# Reshaping a minibinder against a bacterial oxidoreductase

Let's begin with a tyrosine. It sat on a helix of our target, a bacterial NAD(P)-dependent oxidoreductase, among leucines and methionines, a short way from a patch of arginines and acids. Facing it was a 70-residue minibinder. Every structure and outcome here came from computation, and none was measured.

Our target: MKVLVTGSEGLIGSSLSIALSRLGITTLGFDNKLEPHHPYYGDILNYEQVTEAINDVEGVVHLAAVSRVVFGEKNPKLCWDTNVEGTKHILEAALASPKKPWVLYASSREVYGQQEELPVKETAPLIPVNIYGDSKIAAEKAVENATQRGLKASVVRFSNVFGSVCDHSDRVIPAFCLAAAHGTRIRIDGKDNLFDFTYIDDVVQGILSFMYQLSQNDDPLPPIHFTMGQATSLGEVAFFAQQASRHLIEIVEAPPRNYDVARFYGDPSRAETLLNWKPCVSVQEGMRRLIHQYRLASQVVQKEYACL

Our starting binder: MREKYEKVKKEAEEFLKKNKNIKNFPGLAKLDFLLKDAEYVLEDFNGSISDEEYLKKLIQGIEDFLKKVQ

This is the structural model for those sequences.
């Protein structure tokens, strides 16, 4: 099986590509973060590049996006063009391909917006509260339209994925884990805010199971989210960081931010029923691994300087 | 427990080598990630009751997988 991964250099894409390689699955990358001469350089806004990449593959995992709410707020046009028009390019190229590839589209828990009932099920009304969420819903509708035209395409939704040193260091879990690894202080903005954090290896296994079902069946699956199914407060995240640290960590509390009102955790039972998938790595264990990895990265840099 | 893990690891690695590129790649991936999880625990093992229980659970998961496929 030959698979294209768009967004191959991102948090999820890099971990997925490693897992596919270890399984002996031929994987092509497609990412605009790469140098233009790189074999895996690609821009989803360039339809010719998309068509060329899709023409010879049997499946597409579409992860390329403007991937953070903050980035969508700073540049709404780029967010919309990338997430909606870029996704339409992927879908049209897949429909035109003689290989008839399946497509797995990476959406987000941001499509749910603020929900009264927790945990959130995939059947919840889609009420986004930001431009990023709006773009993801529009892309999901493009996927639905493509399936009505005969494409085997499905939607996966992610929550707060963590666990790679390649993550953005200003996100809460990377920031707290980095502080724990180096003995610097932790600042908590709204310690009672609740999130659903899902470990990267669990997400990758979920994607692999979804890919398998799409490759084996004639029909697409309904939208599925991969969630831990657990509400974790930022206070608990800080506590896990302190427990895993070799340092005494100073914790400084601040009030919650006005725009950061996230009260989410998802119900994972659809993923369990349809994909036989369960999250296996707790937030605490995932953070412990990430803190350990940050320590190892610092030791390598330190040794390289000492040899100089 | 390390001796028990090394025995189970050897058996799991032989299974992965023999079964590379099969259709049921999510099953193989699960076994590979169980090994990865156990290696993480062993690499940063602190000797606590919770670390011992977690490692036992991972080893049992590997054993259960190998029994089902044999």
């Amino acid at each position: 099986m030959k698979v294209l991964v768009t967004g191959s250099e991102g948090l999820i894409g890099s971990s997925l590509s490693i897992a596919l390689s270890r399984l002996g699955i031929t994987t092509l990358g497609f990412d605009n973060k790469l140098e233009p001469h790189h074999p895996y350089y690609g821009d989803i806004l360039n339809y010719e590049q998309v068509t060329e990449a899709i023409n010879d593959v049997e499946g597409v995992v579409h992860l390329a996006a403007v991937s953070r709410v903050v980035f969508g707020e700073k540049n709404p046009k780029l967010c919309w063009d990338t997430n909606v028009e870029g996704t339409k390019h992927i879908l049209e190229a897949a429909l035109a391909s003689p290989k008839k590839p399946w497509v797995l589209y990476a959406s987000s828990r941001e499509v749910y917006g603020q929900q009264e009932e927790l945990p959130v099920k995939e059947t919840a009304p889609l009420i986004p509260v930001n431009i990023y969420g709006d773009s993801k819903i529009a892309a999901e509708k493009a996927v639905e339209n493509a399936t009505q035209r005969g494409l085997k395409a499905s939607v996966v939704r992610f929550s707060n994925v963590f666990g790679s040193v390649c993550d953005h260091s200003d996100r809460v879990i990377p920031a707290f884990c980095l502080a724990a690894a180096h003995g610097t202080r932790i600042r908590i903005d709204g310690k009672d805010n609740l999130f659903d954090f899902t470990y990267i290896d669990d997400v990758v296994q979920g994607i692999l199971s979804f890919m398998y079902q799409l490759s084996q069946n004639d029909d697409p699956l309904p939208p599925i989210h991969f969630t831990m199914g657990q509400a974790t407060s930022l206070g608990e995240v800080a506590f896990f960081a302190q427990q895993a640290s070799r340092h005494l960590i100073e914790i400084v509390e601040a009030p919650p931010r006005n725009y950061d009102v996230a009260r989410f955790y998802g119900d994972p039972s659809r993923a369990e029923t349809l994909l036989n998938w369960k999250p296996c790595v707790s937030v605490q264990e995932g953070m412990r691994r990430l803190i350990h990895q940050y320590r190892l990265a610092s030791q390598v840099v330190q040794k390289e300087y000492a040899c100089l | 427990m390390r001796e028990k893990y090394e025995k189970v690891k050897k058996e799991a690695e032989e299974f992965l080598k023999k079964n590379k590129n099969i259709k049921n790649f999510p099953g193989l991936a699960k076994l590979d990630f169980l090994l990865k999880d156990a290696e993480y625990v062993l690499e940063d093992f602190n000797g606590s009751i919770s670390d011992e229980e977690y490692l036992k659970k991972l080893i049992q998961g590997i054993e259960d997988f190998l029994k089902k496929v044999q």

That tyrosine was the target's Tyr212. The binder's second helix laid Phe25 and Pro26 against it, then ran past the target's Asp201 and Gln205 toward Arg288 and Arg289, where the third helix joined in. Each mutant was built on, and compared with, the best design so far.

## L28K + F33D + K36L

For L28K + F33D + K36L, predicted affinity was far lower than for the starting design. No reliable binding arrangement emerged. Binder Phe33 had rested on the target's Asp201, Val204 and Gln205, Lys36 had paired with Asp201, and Leu28 had grazed Leu23. Putting an acid near Asp201 while removing its positive partner plausibly hurt.

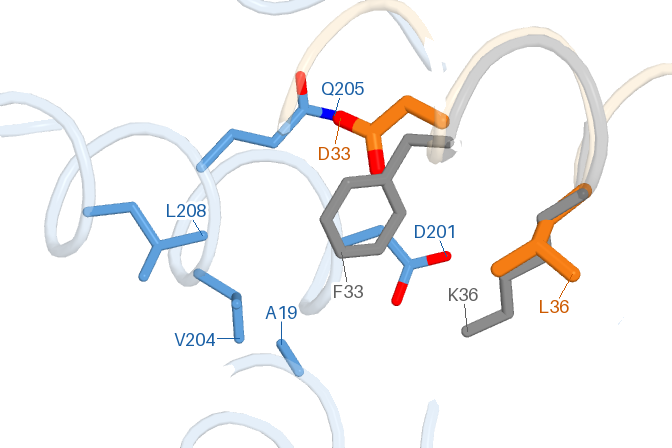
F33D and K36L overlaid on the earlier pose near target Asp201, Val204 and Gln205, with old side chains gray, new ones orange and target residues blue. In every panel, a dashed line is a polar contact in that particular model; the description keeps to bonds found in a majority of the models.

## F25M + D37A

Under F25M + D37A, the interaction was predicted to be strongly disfavoured. The model could not place the binder with confidence. Its Phe25 had nestled among the target's Met1, Leu23, Ile25, Leu208, Met211 and Tyr212, and its Asp37 had formed a salt bridge with Arg289. Losing either the ring or the polar partner could have been responsible.

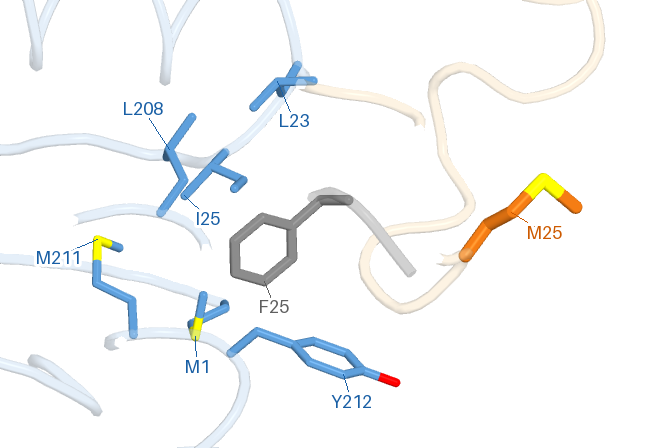
F25M overlaid on the earlier pose, among target Met1, Ile25, Leu208 and Tyr212.

## V41L

With V41L, the modelled complex became more stable, and we carried the replacement forward. On the binder's second helix, valine had brushed target Glu285, whereas leucine brushed Arg288, which explained little. Nearby, though, binder Lys36 gained packing against Asp201 and Tyr40 against Gln293, so the larger side chain may have helped seat the helix.

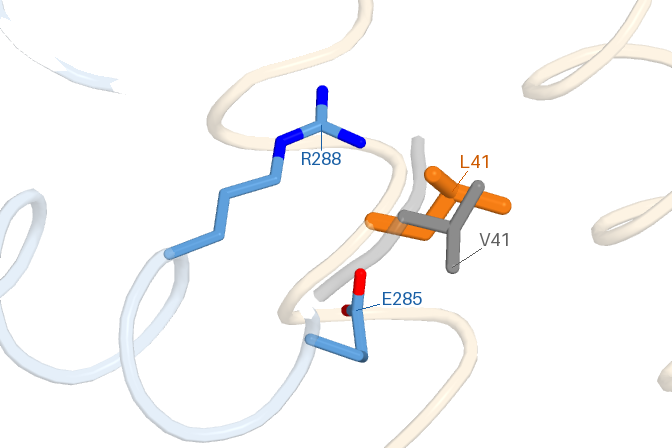
V41L beside target Glu285 and Arg288.

## F25Y + D37E

The predicted interaction of F25Y + D37E lost a great deal of strength against the best design so far. There was no trustworthy pose to inspect. Binder position 25 gained a hydroxyl in a greasy pocket, while position 37 gained a longer acid near both target Arg289 and the like-charged Asp201. This mutant could not separate the two effects.

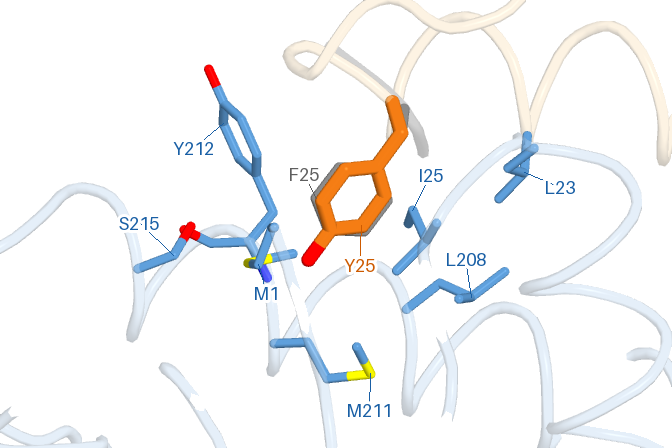
F25Y among target Leu208, Met211, Tyr212 and Ser215.

## D37S + F65Y

Honestly, D37S + F65Y looked like an improvement in the predictions, and both replacements stayed. Binder Ser37 hydrogen-bonded to target Arg289, presumably keeping a useful link without aspartate's repulsion from Asp201. Binder Phe33 traded Val204 for Cys280 and Val281, and Ala29 gained a backbone hydrogen bond to Gln205. Position 65, on the third helix, had no lasting target contact before or after, but we could not rule out a contribution.

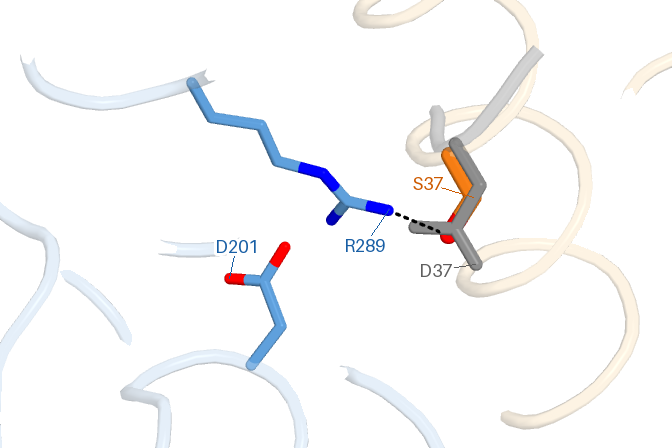
D37S with target Asp201 and Arg289.

## F33N

For F33N, computed affinity was far lower than for the best design so far. The binder's ring had covered target Asp201, Asp202, Gln205, Cys280 and Val281. Asparagine offered only a hydrogen bond to Gln205, and Ala29 lost its own bond to that residue. Notice that even a partly polar surface seemed to prefer broad packing here.

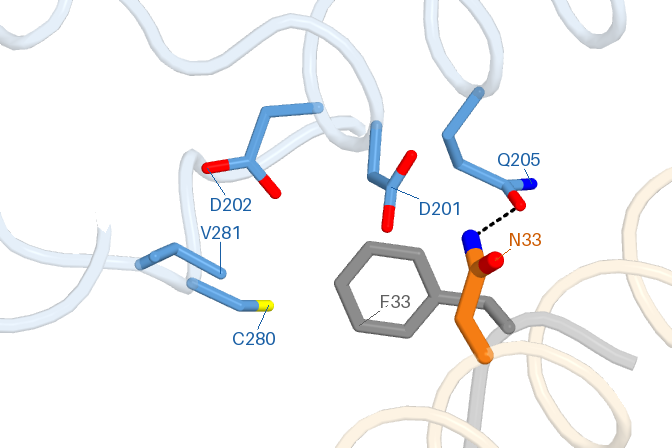
F33N facing target Asp201, Asp202, Gln205, Cys280 and Val281.

## N21D + K23E + D44Y

Under N21D + K23E + D44Y, binding was predicted to be heavily disfavoured. The pose became uncertain. In the binder's loop, Asn21 had bonded backbone to backbone with target Leu23, and Lys23 had skimmed Tyr212. Binder Asp44 had formed salt bridges with Arg288 and Arg295, which tyrosine cannot do. That was a likely cost, though the loop's new acids may have added to it.

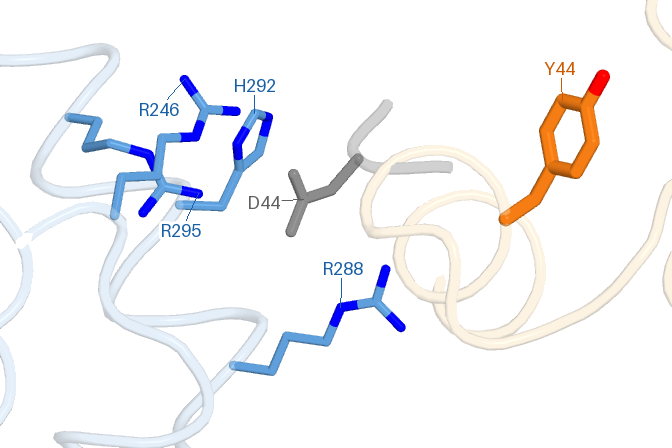
D44Y overlaid on the earlier pose near target Arg288, His292 and Arg295.

## N24S + S37D + D44E

With N24S + S37D + D44E, the modelled complex was much less stable. Binder Ser24 lost asparagine's hydrogen bond to target Tyr212. Asp37 restored the salt bridge to Arg289, along with the unfavourable approach to Asp201. Glu44 reached Arg246, Arg295 and His292 but let go of Arg288. New salt bridges apparently did not make up for what was lost.

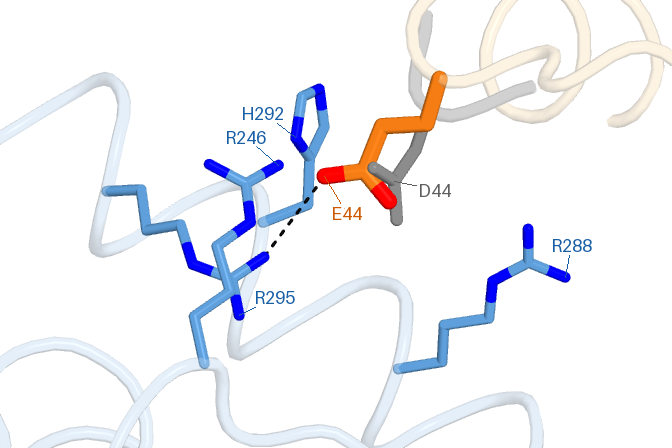
D44E among target Arg246, Arg288, His292 and Arg295.

## A29G

The A29G mutant lost much of the predicted strength of the best design so far. No dependable complex came out. Binder Ala29 had touched target Leu23 and bonded to Gln205 through its backbone. Glycine removes just a methyl group, but it also loosens helices, so both the packing and the backbone's placement may have suffered.

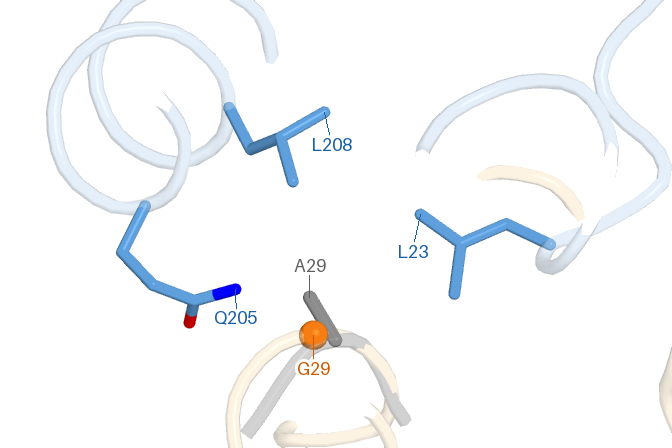
A29G overlaid on the earlier pose beside target Leu23, Gln205 and Leu208.

## A29W + F33N

Frankly, A29W + F33N looked like a large step backward in the model. The binder shifted. Its Trp29 took over much of Phe33's old surface, at target Asp201, Asp202, Gln205 and Cys280, while Asn33 hydrogen-bonded to Arg289. The loop lost its backbone bond to Leu23. Tryptophan may have been too bulky for alanine's place, but F33N had already fared badly alone.

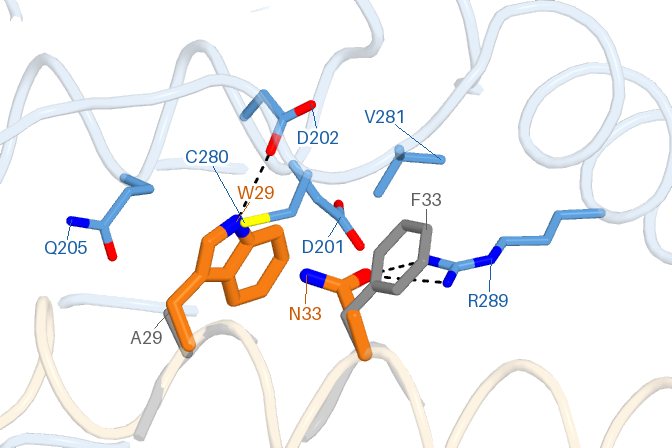
A29W and F33N near target Asp202, Gln205, Cys280 and Arg289, with the old binder overlaid on the new pose.

## N21G + F25Y + K36R

For N21G + F25Y + K36R, predicted affinity was higher, and all three replacements were kept. Binder Gly21 preserved the backbone bond to target Leu23, which needs no side chain. Tyr25 retained most of phenylalanine's packing and added hydrogen bonds to the backbone of Leu208 and Tyr212. Arg36 maintained the salt bridge with Asp201 and leaned on Arg22 despite their like charges.

We could not assign the credit. Still, tyrosine was acceptable here, which cast suspicion on D37E in the earlier pairing, although the background had also changed.

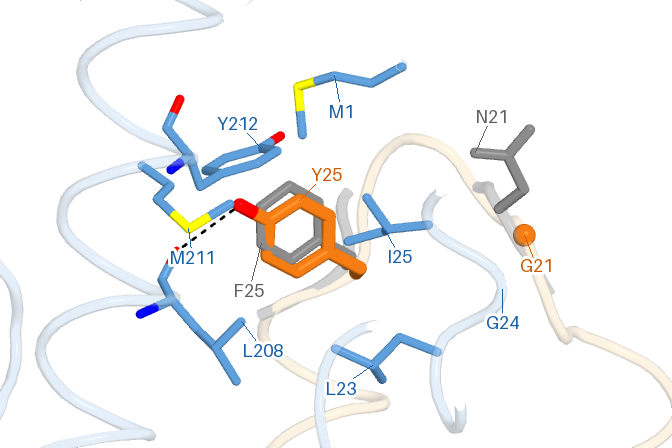
F25Y and N21G near target Leu23, Gly24, Leu208 and Tyr212.

## N24R

Under N24R, the interaction was predicted to be disfavoured. In the binder's loop, Asn24 had hydrogen-bonded to target Tyr212, whereas arginine found no lasting partner. Since serine had also lost this bond, asparagine's reach probably suited the gap.

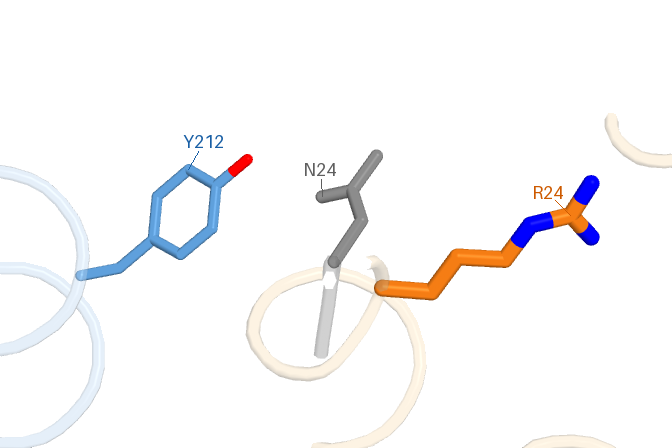
N24R beside target Tyr212.

## L41E

With L41E, the computed complex was far less stable. Where binder Leu41 had only grazed target Arg288, glutamate formed a salt bridge, but it also came close to Glu285. Meanwhile, binder Ser37 lost its bond to Arg289. Repulsion and disturbed helix packing plausibly outweighed the new pairing.

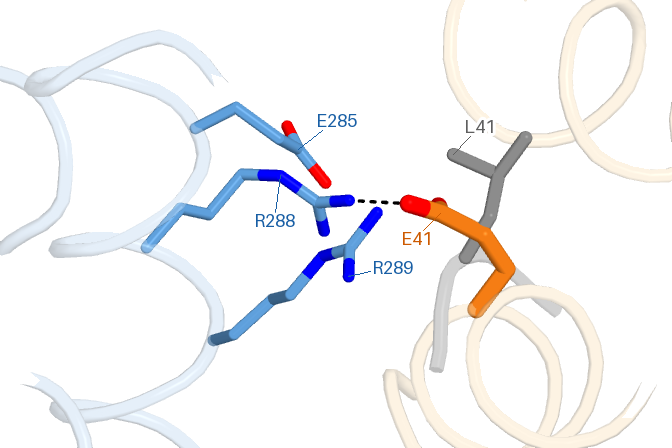
L41E among target Glu285, Arg288 and Arg289.

## L28I + R36Y + Y40E

The predicted interaction of L28I + R36Y + Y40E was much weaker than that of the best design so far. The binder found no convincing position. Its Leu28 had lain against target Leu23, Arg36 had paired with Asp201, and Tyr40 had rested on Arg289. Losing the positive charge at 36 again was suggestive, but the missing ring at 40 or the branched residue at 28 could also have mattered.

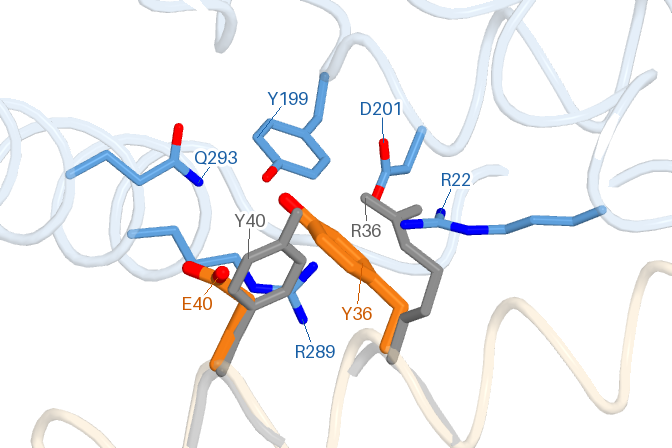
Y40E and R36Y overlaid on the earlier pose near target Arg22, Asp201 and Arg289.

## K20N + P26I

Honestly, K20N + P26I looked like a wash in the predictions, and we kept neither. Binder Asn20 exchanged lysine's packing on target Arg22 and Gly24 for a hydrogen bond to Arg22's backbone. Ile26 touched Tyr212, as proline had, and added Ser209, while Leu28 lost Leu23. Gains and losses seemed to cancel.

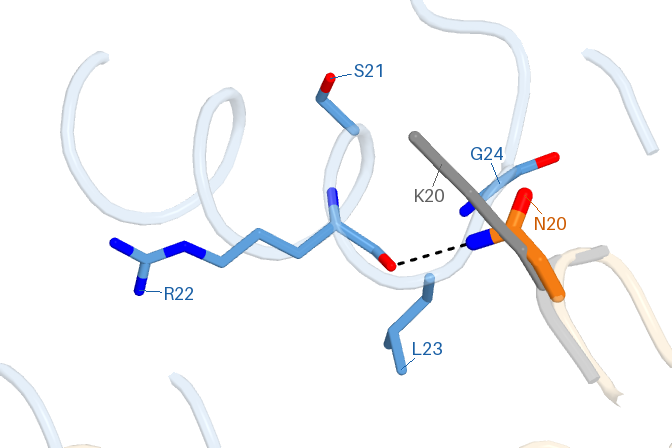
K20N beside target Ser21, Arg22, Leu23 and Gly24.

## E43N + D44K + F45A

For E43N + D44K + F45A, predicted affinity was far lower. The model settled on no reliable arrangement. Binder Glu43 and Phe45 had made only glancing contacts, with target His292 and Arg288 respectively. Asp44, however, had engaged Arg288 and Arg295, so reversing its charge was the likeliest cause, though not an isolated one.

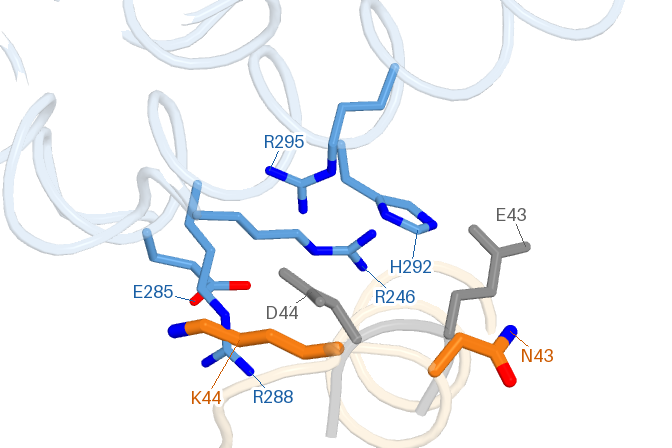
D44K and E43N overlaid on the earlier pose near target Arg288, His292 and Arg295.

## F33M + R36Q + L41I

Under F33M + R36Q + L41I, the interaction was predicted to be strongly disfavoured. Binder Met33 touched target Asp201 and Asp202 but missed Gln205, Cys280 and Val281. Gln36 gave up the salt bridge to Asp201, and Ile41 merely skimmed Glu285 and Arg288. Thinner packing and the lost charge probably both contributed.

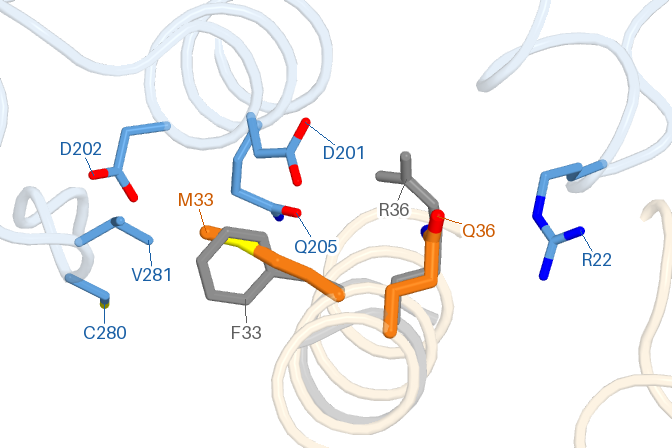
F33M and R36Q near target Arg22, Asp201, Gln205 and Cys280.

## What this target wanted

The best design overall carried N21G + F25Y + K36R + D37S + V41L + F65Y. It ranked far above the start, with a confidently predicted interface.

Its sequence: MREKYEKVKKEAEEFLKKNKGIKNYPGLAKLDFLLRSAEYLLEDFNGSISDEEYLKKLIQGIEDYLKKVQ

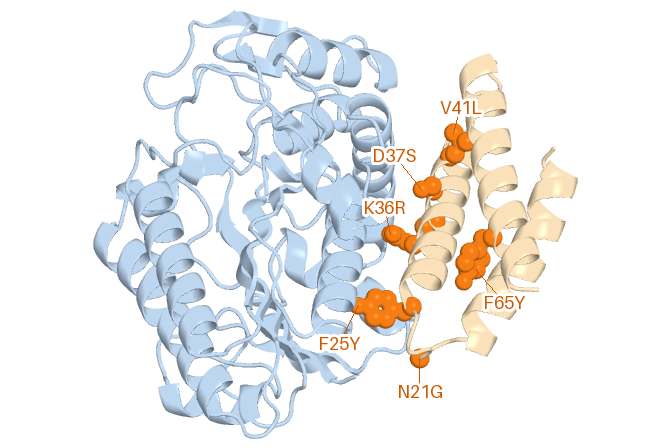
The whole final complex, with the target pale blue, the binder pale orange and side chains that differ from the start as orange spheres.

So what should you take home? At the hydrophobic end, the predictions favoured an aromatic binder residue at 25, with tyrosine able to reach the target's backbone, and Asn24 bonding to Tyr212. In the middle, they favoured a small, helix-friendly Ala29 and the broad ring of Phe33 over target Gln205, Cys280 and Val281.

At the charged end, they favoured a positive residue at binder position 36 for target Asp201, a small neutral serine at 37 for Arg289, leucine at 41, and aspartate at 44 for Arg288 and Arg295. Much of that evidence came from combined replacements. Binder Tyr40, Asp51 and Tyr54 also contacted the target's arginines but were never tested individually.

The clearest things to avoid, by prediction, were glycine at 29, asparagine at 33, glutamate at 41 and, less severely, arginine at 24. Because this target mixed arginines with acids, an added salt bridge could easily bring a repulsion along with it.